Scientist: The target is the ribonuclease VapC from Pseudomonadota: MRADAFVDTNILLYAISTAPEEAARKQRAREILAQPDWGLSIQVLQEFYVNATRPPQPAMRHEDAEAAIRQLLLRPVADNNAALLLDALRLKARYQLSYWDAAIVAAAVQLGASVLYSEDLQDGQEIEGVTVVNPFPKA

The starting binder is a nanobody, numbered sequentially along its chain: QVQLVESGGGLVQSGDSLRLSCTASGRSFSNFAMGWYRQAPGKRRELVADILSDGRTDYADSVKGRFTISRDNTKDTVYLQMNSLKPEDTAVYYCNAFDMYTMNSYWGKGTQVTVSS

The predicted pose of the binder on its target:
């Protein structure tokens, strides 16, 4: 499956946040998630589960987090397989990324995304047809 | 296809009250987090109030004690009761519906609230 945009884990977590200091990020995340054609990866889903269920906040119940993941699996999802691993290793070496960042970029490339929404990667960087966009304003 | 229709905006005097309504159509409301956001001219859209599917609420500091968010699932409607209105509350008010499972987000077209001195 293909997606026009790829969303990193923090986009999902901000969209469900109840922290007052994250209200601006929540608003922006909910604008991003109003787009029709976004995808993600198995790594993003795994990170979502761990962070979404973390007490004291958001402390999503296991059953609710699983239900959300089952719905998100209906979207374009890059699988976490040997091909993704090898792509991530290549991107890590070529662009001097951490492995986990390289895996997110590799997933976005495999989905054919033109945009990767990420708070943590270099805003404006272009990697193999994917442009990194940090959607949150700098403080 | 979720559609959101806001109503209840208008021109009022400082100190007055207004009640905004947002009615969702197209699917069940029960799994949605609903919220009100506002945008004044030249400013960014900001959270006013949010109500989660489990009933938990959150308010911007600038409106705490004056505004109350509530929902009526039998009418698929979320309300914003705005008391003690001030000129700085002047903005376009937008409804947001967020499906906590699909992560789909929907926005209304907005309703104007103008508070004169």
């Amino acid at each position: 499956m293909r997606a026009d945009a790829f969303v990193d884990t923090n986009i999902l977590l901000y969209a469900i946040s109840t922290a007052p200091e994250e209200a601006a990020r929540k608003q922006r995340a909910r604008e991003i998630l109003a787009q029709p054609d976004w995808g993600l990866s198995i790594q993003v889903l795994q990170e979502f589960y761990v962070n979404a269920t973390r007490p004291p906040q958001p402390a999503m119940r296991h059953e609710d987090a699983e239900a959300a993941i089952r719905q998100l699996l209906l979207r374009p999802v890059a699988d976490n397989n040997a091909a993704l691993l090898l792509d991530a290793l290549r991107l890590k070496a070529r662009y001097q990324l951490s492995y986990w960042d390289a895996a997110i970029v590799a997933a976005a490339v495999q989905l054919g995304a033109s945009v990767l929404y990420s708070e943590d990667l270099q805003d404006g960087q272009e990697i193999e047809g994917v442009t990194v966009v940090n959607p949150f304003p700098k403080a | 296809q979720v559609q959101l229709v806001e109503s209840g905006g208008g021109l009022v005097q400082s100190g007055d009250s207004l009640r905004l309504s947002c009615t969702a159509s197209g699917r069940s409301f029960s799994n949605f987090a609903m919220g009100w956001y506002r945008q004044a001219p030249g400013k960014r859209r900001e959270l006013v109030a949010d109500i989660l599917s489990d009933g938990r609420t959150d308010y911007a500091d600038s409106v705490k004690g004056r505004f109350t968010i509530s929902r009526d699932n039998t009418k698929d409607t979320v309300y914003l009761q705005m008391n003690s209105l001030k000129p700085e509350d002047t903005a376009v008010y937008y409804c947001n519906a967020f499906d906590m499972y699909t992560m789909n987000s929907y926005w209304g077209k907005g309703t104007q609230v103008t508070v004169s001195s």

Colleague: All the structures and binding outcomes here are computed predictions rather than measurements.

Scientist: For the first trial, does Y101D/S105F make a better or a worse binder?

Colleague: A worse one, by prediction, so the starting binder remains the working design. In the binder's CDR3 loop, Tyr101 hydrogen-bonds to the target's Asp64 and lies against Ala67 and Ala68. Aspartate gives up those contacts and puts a negative charge beside Asp64, which probably repels it. Phe105 loses serine's hydrogen bond to the backbone of target Arg30, and the whole binder shifts. Either replacement could be responsible.

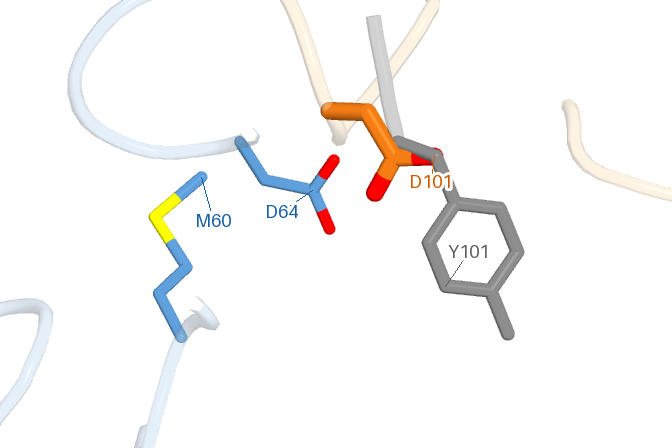
Y101D near target Met60 and Asp64, with the old binder laid onto the new pose, the old side chain gray, the new one orange and target residues blue. Only one of the repeated predictions is pictured each time, with dashes for its possible hydrogen bonds; some don't hold up in repeat predictions, and the text doesn't count them.

Scientist: Weaker or stronger with M100L/Y101R?

Colleague: Much weaker in the prediction, and both are dropped. Leu100 in CDR3 touches target Ile16, as methionine does. Arg101 makes a backbone hydrogen bond with target Ala68, but forms no salt bridge to Asp64 and loses the ring's contacts. The binder's Met103 also parts from target Trp38.

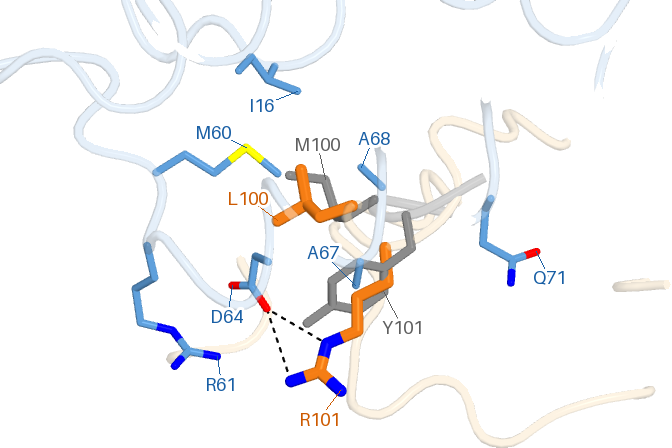
M100L/Y101R with target Ile16, Met60, Arg61, Asp64, Ala67, Ala68 and Gln71.

Scientist: Does D58F/N104T leave affinity intact?

Colleague: No, predicted affinity drops sharply, so the working design stands. Phe58 in CDR2 rests against target Thr18, which aspartate only grazes. In CDR3, Asn104 hydrogen-bonds to target Arg75, while the shorter threonine hardly reaches it. That lost bond may matter, though the two replacements aren't separated.

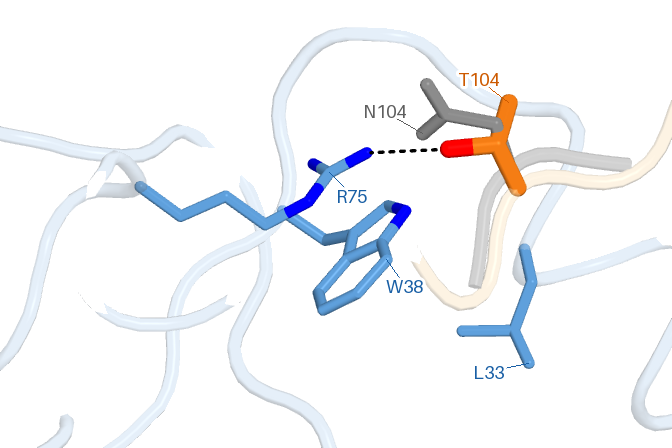
N104T with target Leu33, Trp38 and Arg75.

Scientist: Is D58I/T102S a neutral change?

Colleague: No, it's predicted to be beneficial, and it becomes the working design. Ile58 settles against target Thr18, offering a nonpolar surface that aspartate lacks. In CDR3, Thr102 leans on target Gln71, whereas the smaller serine only brushes it and nearby Trp38, Leu72 and Arg75. The gain could come from better CDR2 packing, less crowding in CDR3, or both.

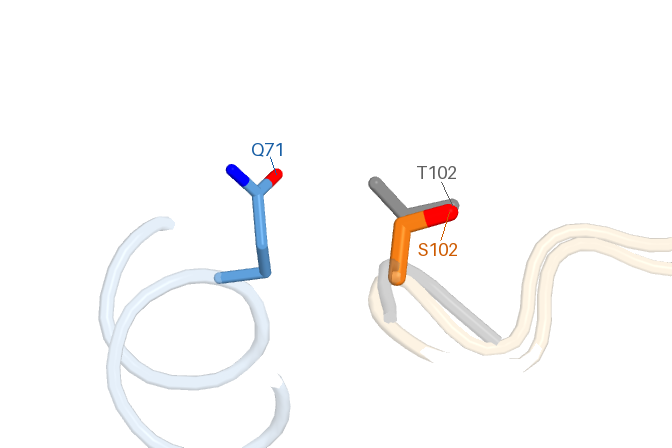
T102S beside target Gln71.

Scientist: Any binding benefit from L52R/Y101F?

Colleague: None. The pair is a large predicted liability and isn't kept. Arg52 in CDR2 makes fuller contact with target Thr18 than leucine does. Phe101 stays against target Asp64 and Ala67, but has no hydroxyl to hydrogen-bond with Asp64. The binder's framework Trp107 also loses its bond to the backbone of target Arg30.

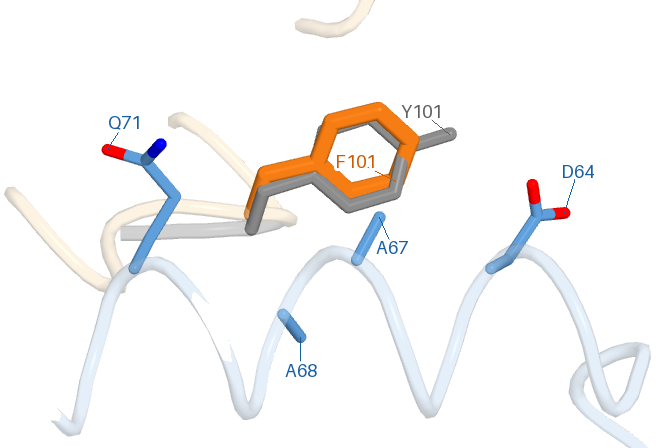
Y101F with target Asp64, Ala67, Ala68 and Gln71.

Scientist: Following Y101F/S105G, how does the binder compare with the working design?

Colleague: It's predicted to bind far worse, so we leave it. The bond to target Asp64 is missing again. Gly105 gives up serine's hydrogen bond to target Arg30 and its contact with Leu33, and the binder's Trp107 comes away from Arg30 too. Tyrosine's hydroxyl looks useful, but both phenylalanine variants carry a second replacement, so that remains an inference.

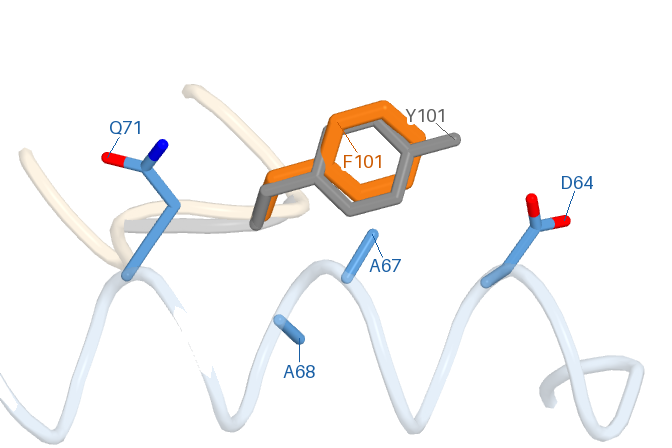
Y101F beside target Asp64, Ala67, Ala68 and Gln71.

Scientist: Would D50F give a better or a worse binder?

Colleague: A much worse one, as modelled, and Asp50 stays. This CDR2 residue forms salt bridges with the target's Lys26 and Arg30. With phenylalanine there, the binder's placement becomes too uncertain to describe new contacts. Presumably a bulky, uncharged ring is a poor substitute for a carboxylate between these positive side chains.

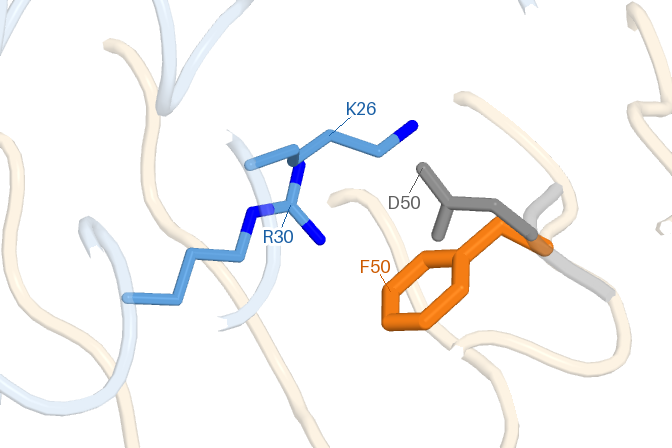
D50F laid onto the earlier design's pose, with target Lys26 and Arg30.

Scientist: And S53G, weaker or stronger?

Colleague: Neither; predicted binding is about the same, and the working design keeps serine. Position 53 in CDR2 has no lasting contact with the target as either residue, so there is apparently little to lose or gain.

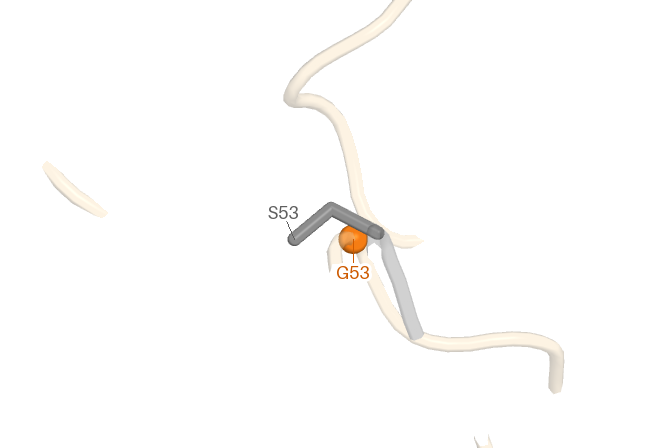
S53G, with no target residue close enough to be drawn.

Scientist: Does affinity stay intact with L52H?

Colleague: No, computed affinity drops, so it isn't adopted here. Histidine sits against target Thr18, which leucine only skims. The contacts don't explain the loss, and evidently touching more of the target doesn't guarantee a gain.

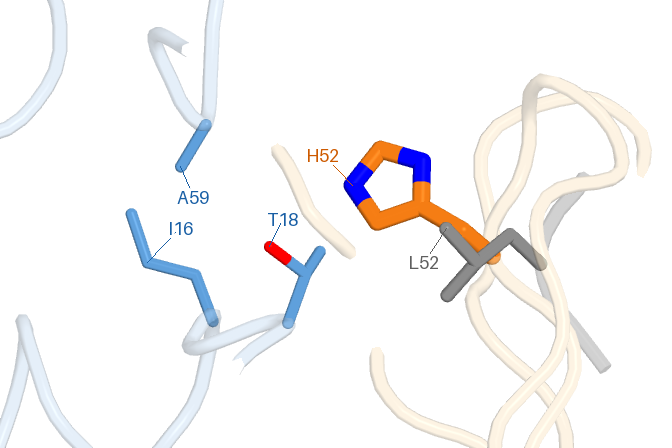
L52H with target Ile16, Thr18 and Ala59.

Scientist: Is N96F/S102T neutral for binding?

Colleague: No, it's predicted to be detrimental and is set aside. Asn96 in CDR3 hydrogen-bonds to target Arg30, whereas phenylalanine can only lie against it. Thr102 returns to target Gln71. Elsewhere, the binder's Arg56 gains contacts with target Thr18 and Pro58, while its Arg45 loses a salt bridge to Glu31 and its Phe98 leaves Ile16. No single cause stands out.

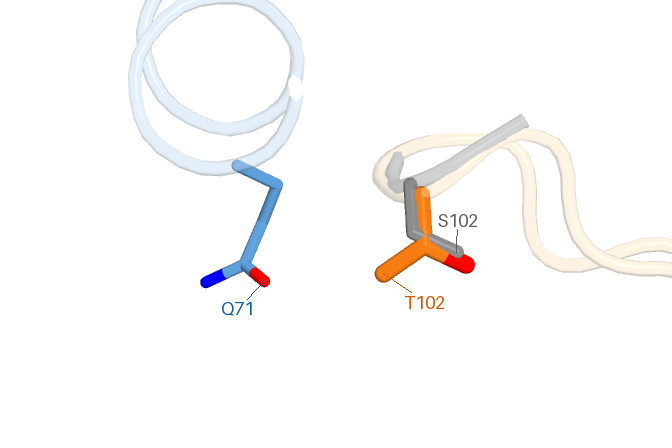
S102T beside target Gln71.

Scientist: Is there any benefit from A33F?

Colleague: Yes, a predicted benefit, and it joins the working design. Ala33 in CDR1 scarcely reaches target Arg30. Phenylalanine extends toward Ile16 as well, though both contacts are light. Meanwhile the binder's Met100 moves from target Ile16 to Met60 and Asp64. The ring may fill spare room and let its neighbors sit better.

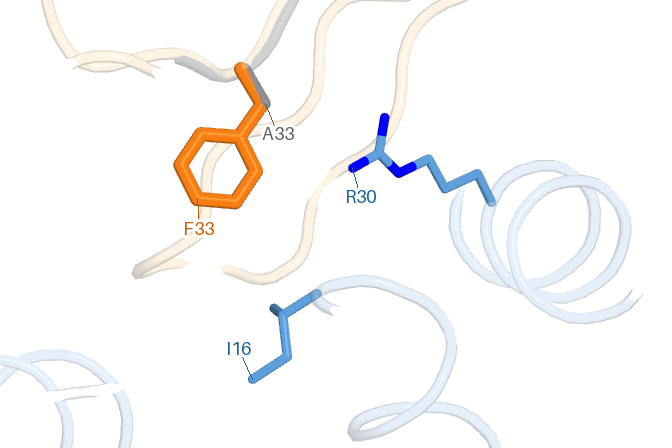
A33F with target Ile16 and Arg30.

Scientist: After L52H/M103F, how does the binder compare?

Colleague: It's predicted to bind better than the working design, and both replacements carry forward. His52 touches target Thr18, as leucine now does. Met103 in CDR3 occupies a hydrophobic pocket formed by the target's Leu12, Ile16, Trp38, Phe48 and Leu72. Phenylalanine keeps those contacts and adds Ala15, plausibly filling the pocket more completely. The binder's Phe33 also settles against target Thr18 and Lys26, although its Asn96 loses the bond to Arg30. Since L52H alone fares worse earlier, Phe103 is the likelier contributor, but it is never tested alone and the background has changed.

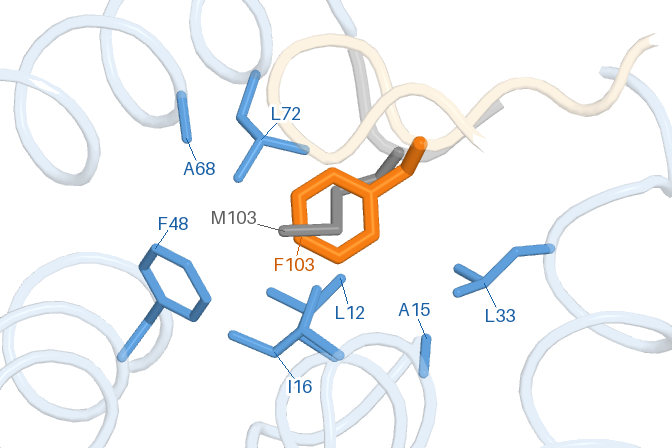
M103F with target Leu12, Ala15, Ile16, Leu33, Phe48, Ala68 and Leu72.

Scientist: Does F33A/S102T make it a better or a worse binder?

Colleague: Far worse, by prediction, so neither is kept. Phe33 by now lies against target Ile16, Thr18 and Lys26, and alanine leaves only a faint touch on Arg30. Thr102 regains its contact with target Gln71. The binder's framework Leu47 loses its hold on target Gln27, and its Arg56 loses a hydrogen bond to Thr18.

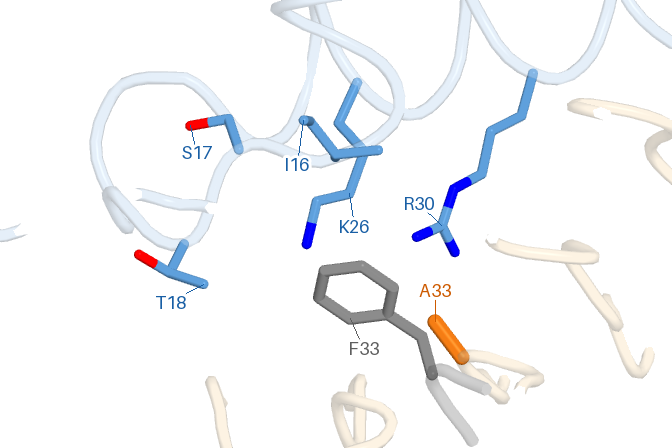
F33A with target Ile16, Ser17, Thr18, Lys26 and Arg30.

Scientist: Weaker or stronger with F33A alone?

Colleague: Much weaker in the model, so Phe33 stays. The same ring contacts vanish, and the binder's Leu47 again leaves target Gln27. Its Asn96 recovers the bond to target Arg30 and its Arg45 the salt bridge to Glu31, without making up the difference. Removing the ring is therefore enough for a large predicted loss, even with Ser102 in place.

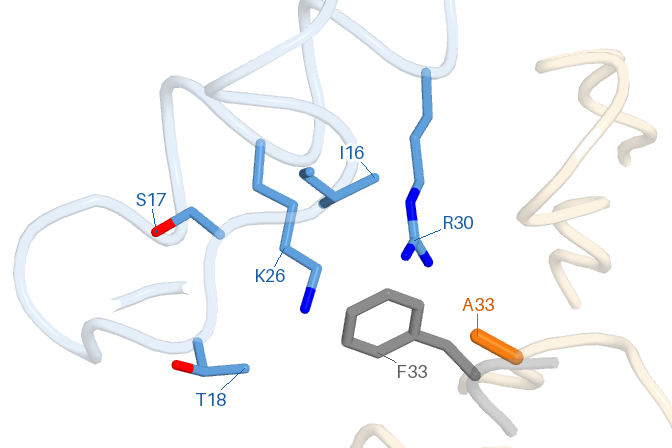
F33A on its own, beside target Ile16, Ser17, Thr18, Lys26 and Arg30.

Scientist: Does I58N/Y101R preserve affinity?

Colleague: No, predicted affinity falls, and the working design is unchanged. Ile58 now nestles against target Pro20, Ala23 and Lys26. Asparagine trades that for contact with Thr18 and hydrogen bonds to Lys26 and the Ala19 backbone. Arg101 does form a salt bridge with target Asp64 this time, but loses Ala68. The new polar bonds may not repay the lost packing, partly because those groups must shed water to pair up.

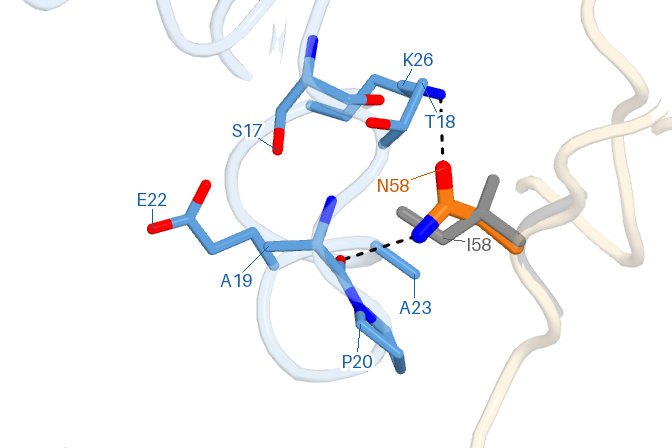
I58N with target Ser17, Thr18, Ala19, Pro20, Glu22, Ala23 and Lys26.

Scientist: Is R56L/I58D neutral?

Colleague: No, it's predicted to be strongly detrimental and is dropped. Arg56 in CDR2 hydrogen-bonds to target Thr18 and the backbone of Pro58. Leucine still touches Thr18 but can make neither bond. Asp58 gains a salt bridge to target Lys26 while giving up isoleucine's nonpolar contacts, and the binder's Phe33 slips off Lys26. Either replacement, or both, could account for the loss.

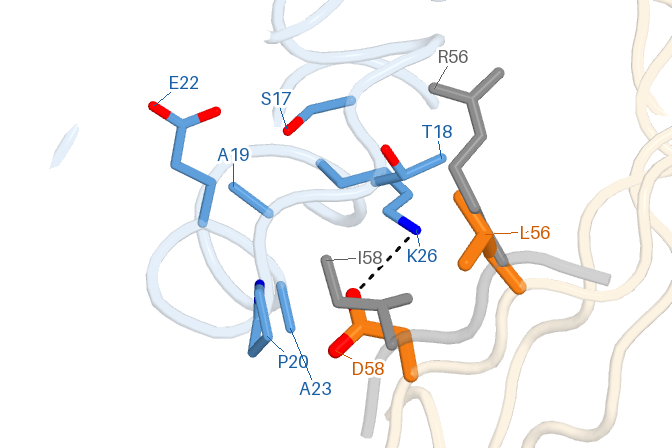
R56L/I58D with target Ser17, Thr18, Ala19, Pro20, Glu22, Ala23 and Lys26.

Scientist: Which design is best overall?

Colleague: The one carrying A33F/L52H/D58I/T102S/M103F. It is predicted to bind far better than the starting binder, with a confidently modelled interface: QVQLVESGGGLVQSGDSLRLSCTASGRSFSNFFMGWYRQAPGKRRELVADIHSDGRTIYADSVKGRFTISRDNTKDTVYLQMNSLKPEDTAVYYCNAFDMYSFNSYWGKGTQVTVSS

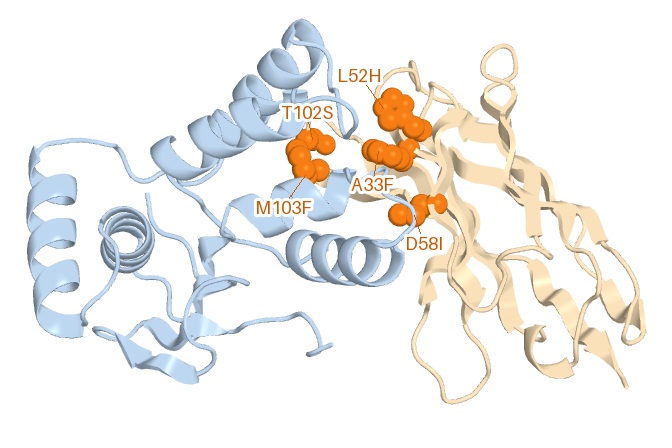
The whole final complex, with the target pale blue, the binder pale orange and the side chains that differ from the start as orange spheres.

Scientist: So what does this target want from a binder?

Colleague: The predictions favor nonpolar packing supported by well-placed polar groups. The clearest evidence is for an aromatic ring at binder position 33, against target Ile16, Thr18 and Lys26, and for keeping Asp50, which pairs with target Lys26 and Arg30.

Paired replacements suggest the rest. The target's pocket around Leu12, Trp38, Phe48 and Leu72 suits a large hydrophobe such as the binder's Phe103, with a small serine next door at 102. Binder Tyr101 supplies both a ring for target Ala67 and Ala68 and a hydroxyl for Asp64. In CDR2, Ile58 suits the target's Pro20 and Ala23, and Arg56 offers hydrogen bonds to Thr18 and Pro58. Position 53 seems to matter little, and the value of His52 is unresolved.

The predictions argue against shrinking Phe33, putting a ring in place of Asp50, or bringing a negative charge up to target Asp64. They also counsel caution about removing hydrogen-bonding side chains at 104 and 105, or trading the packing at 58 and 101 for a salt bridge.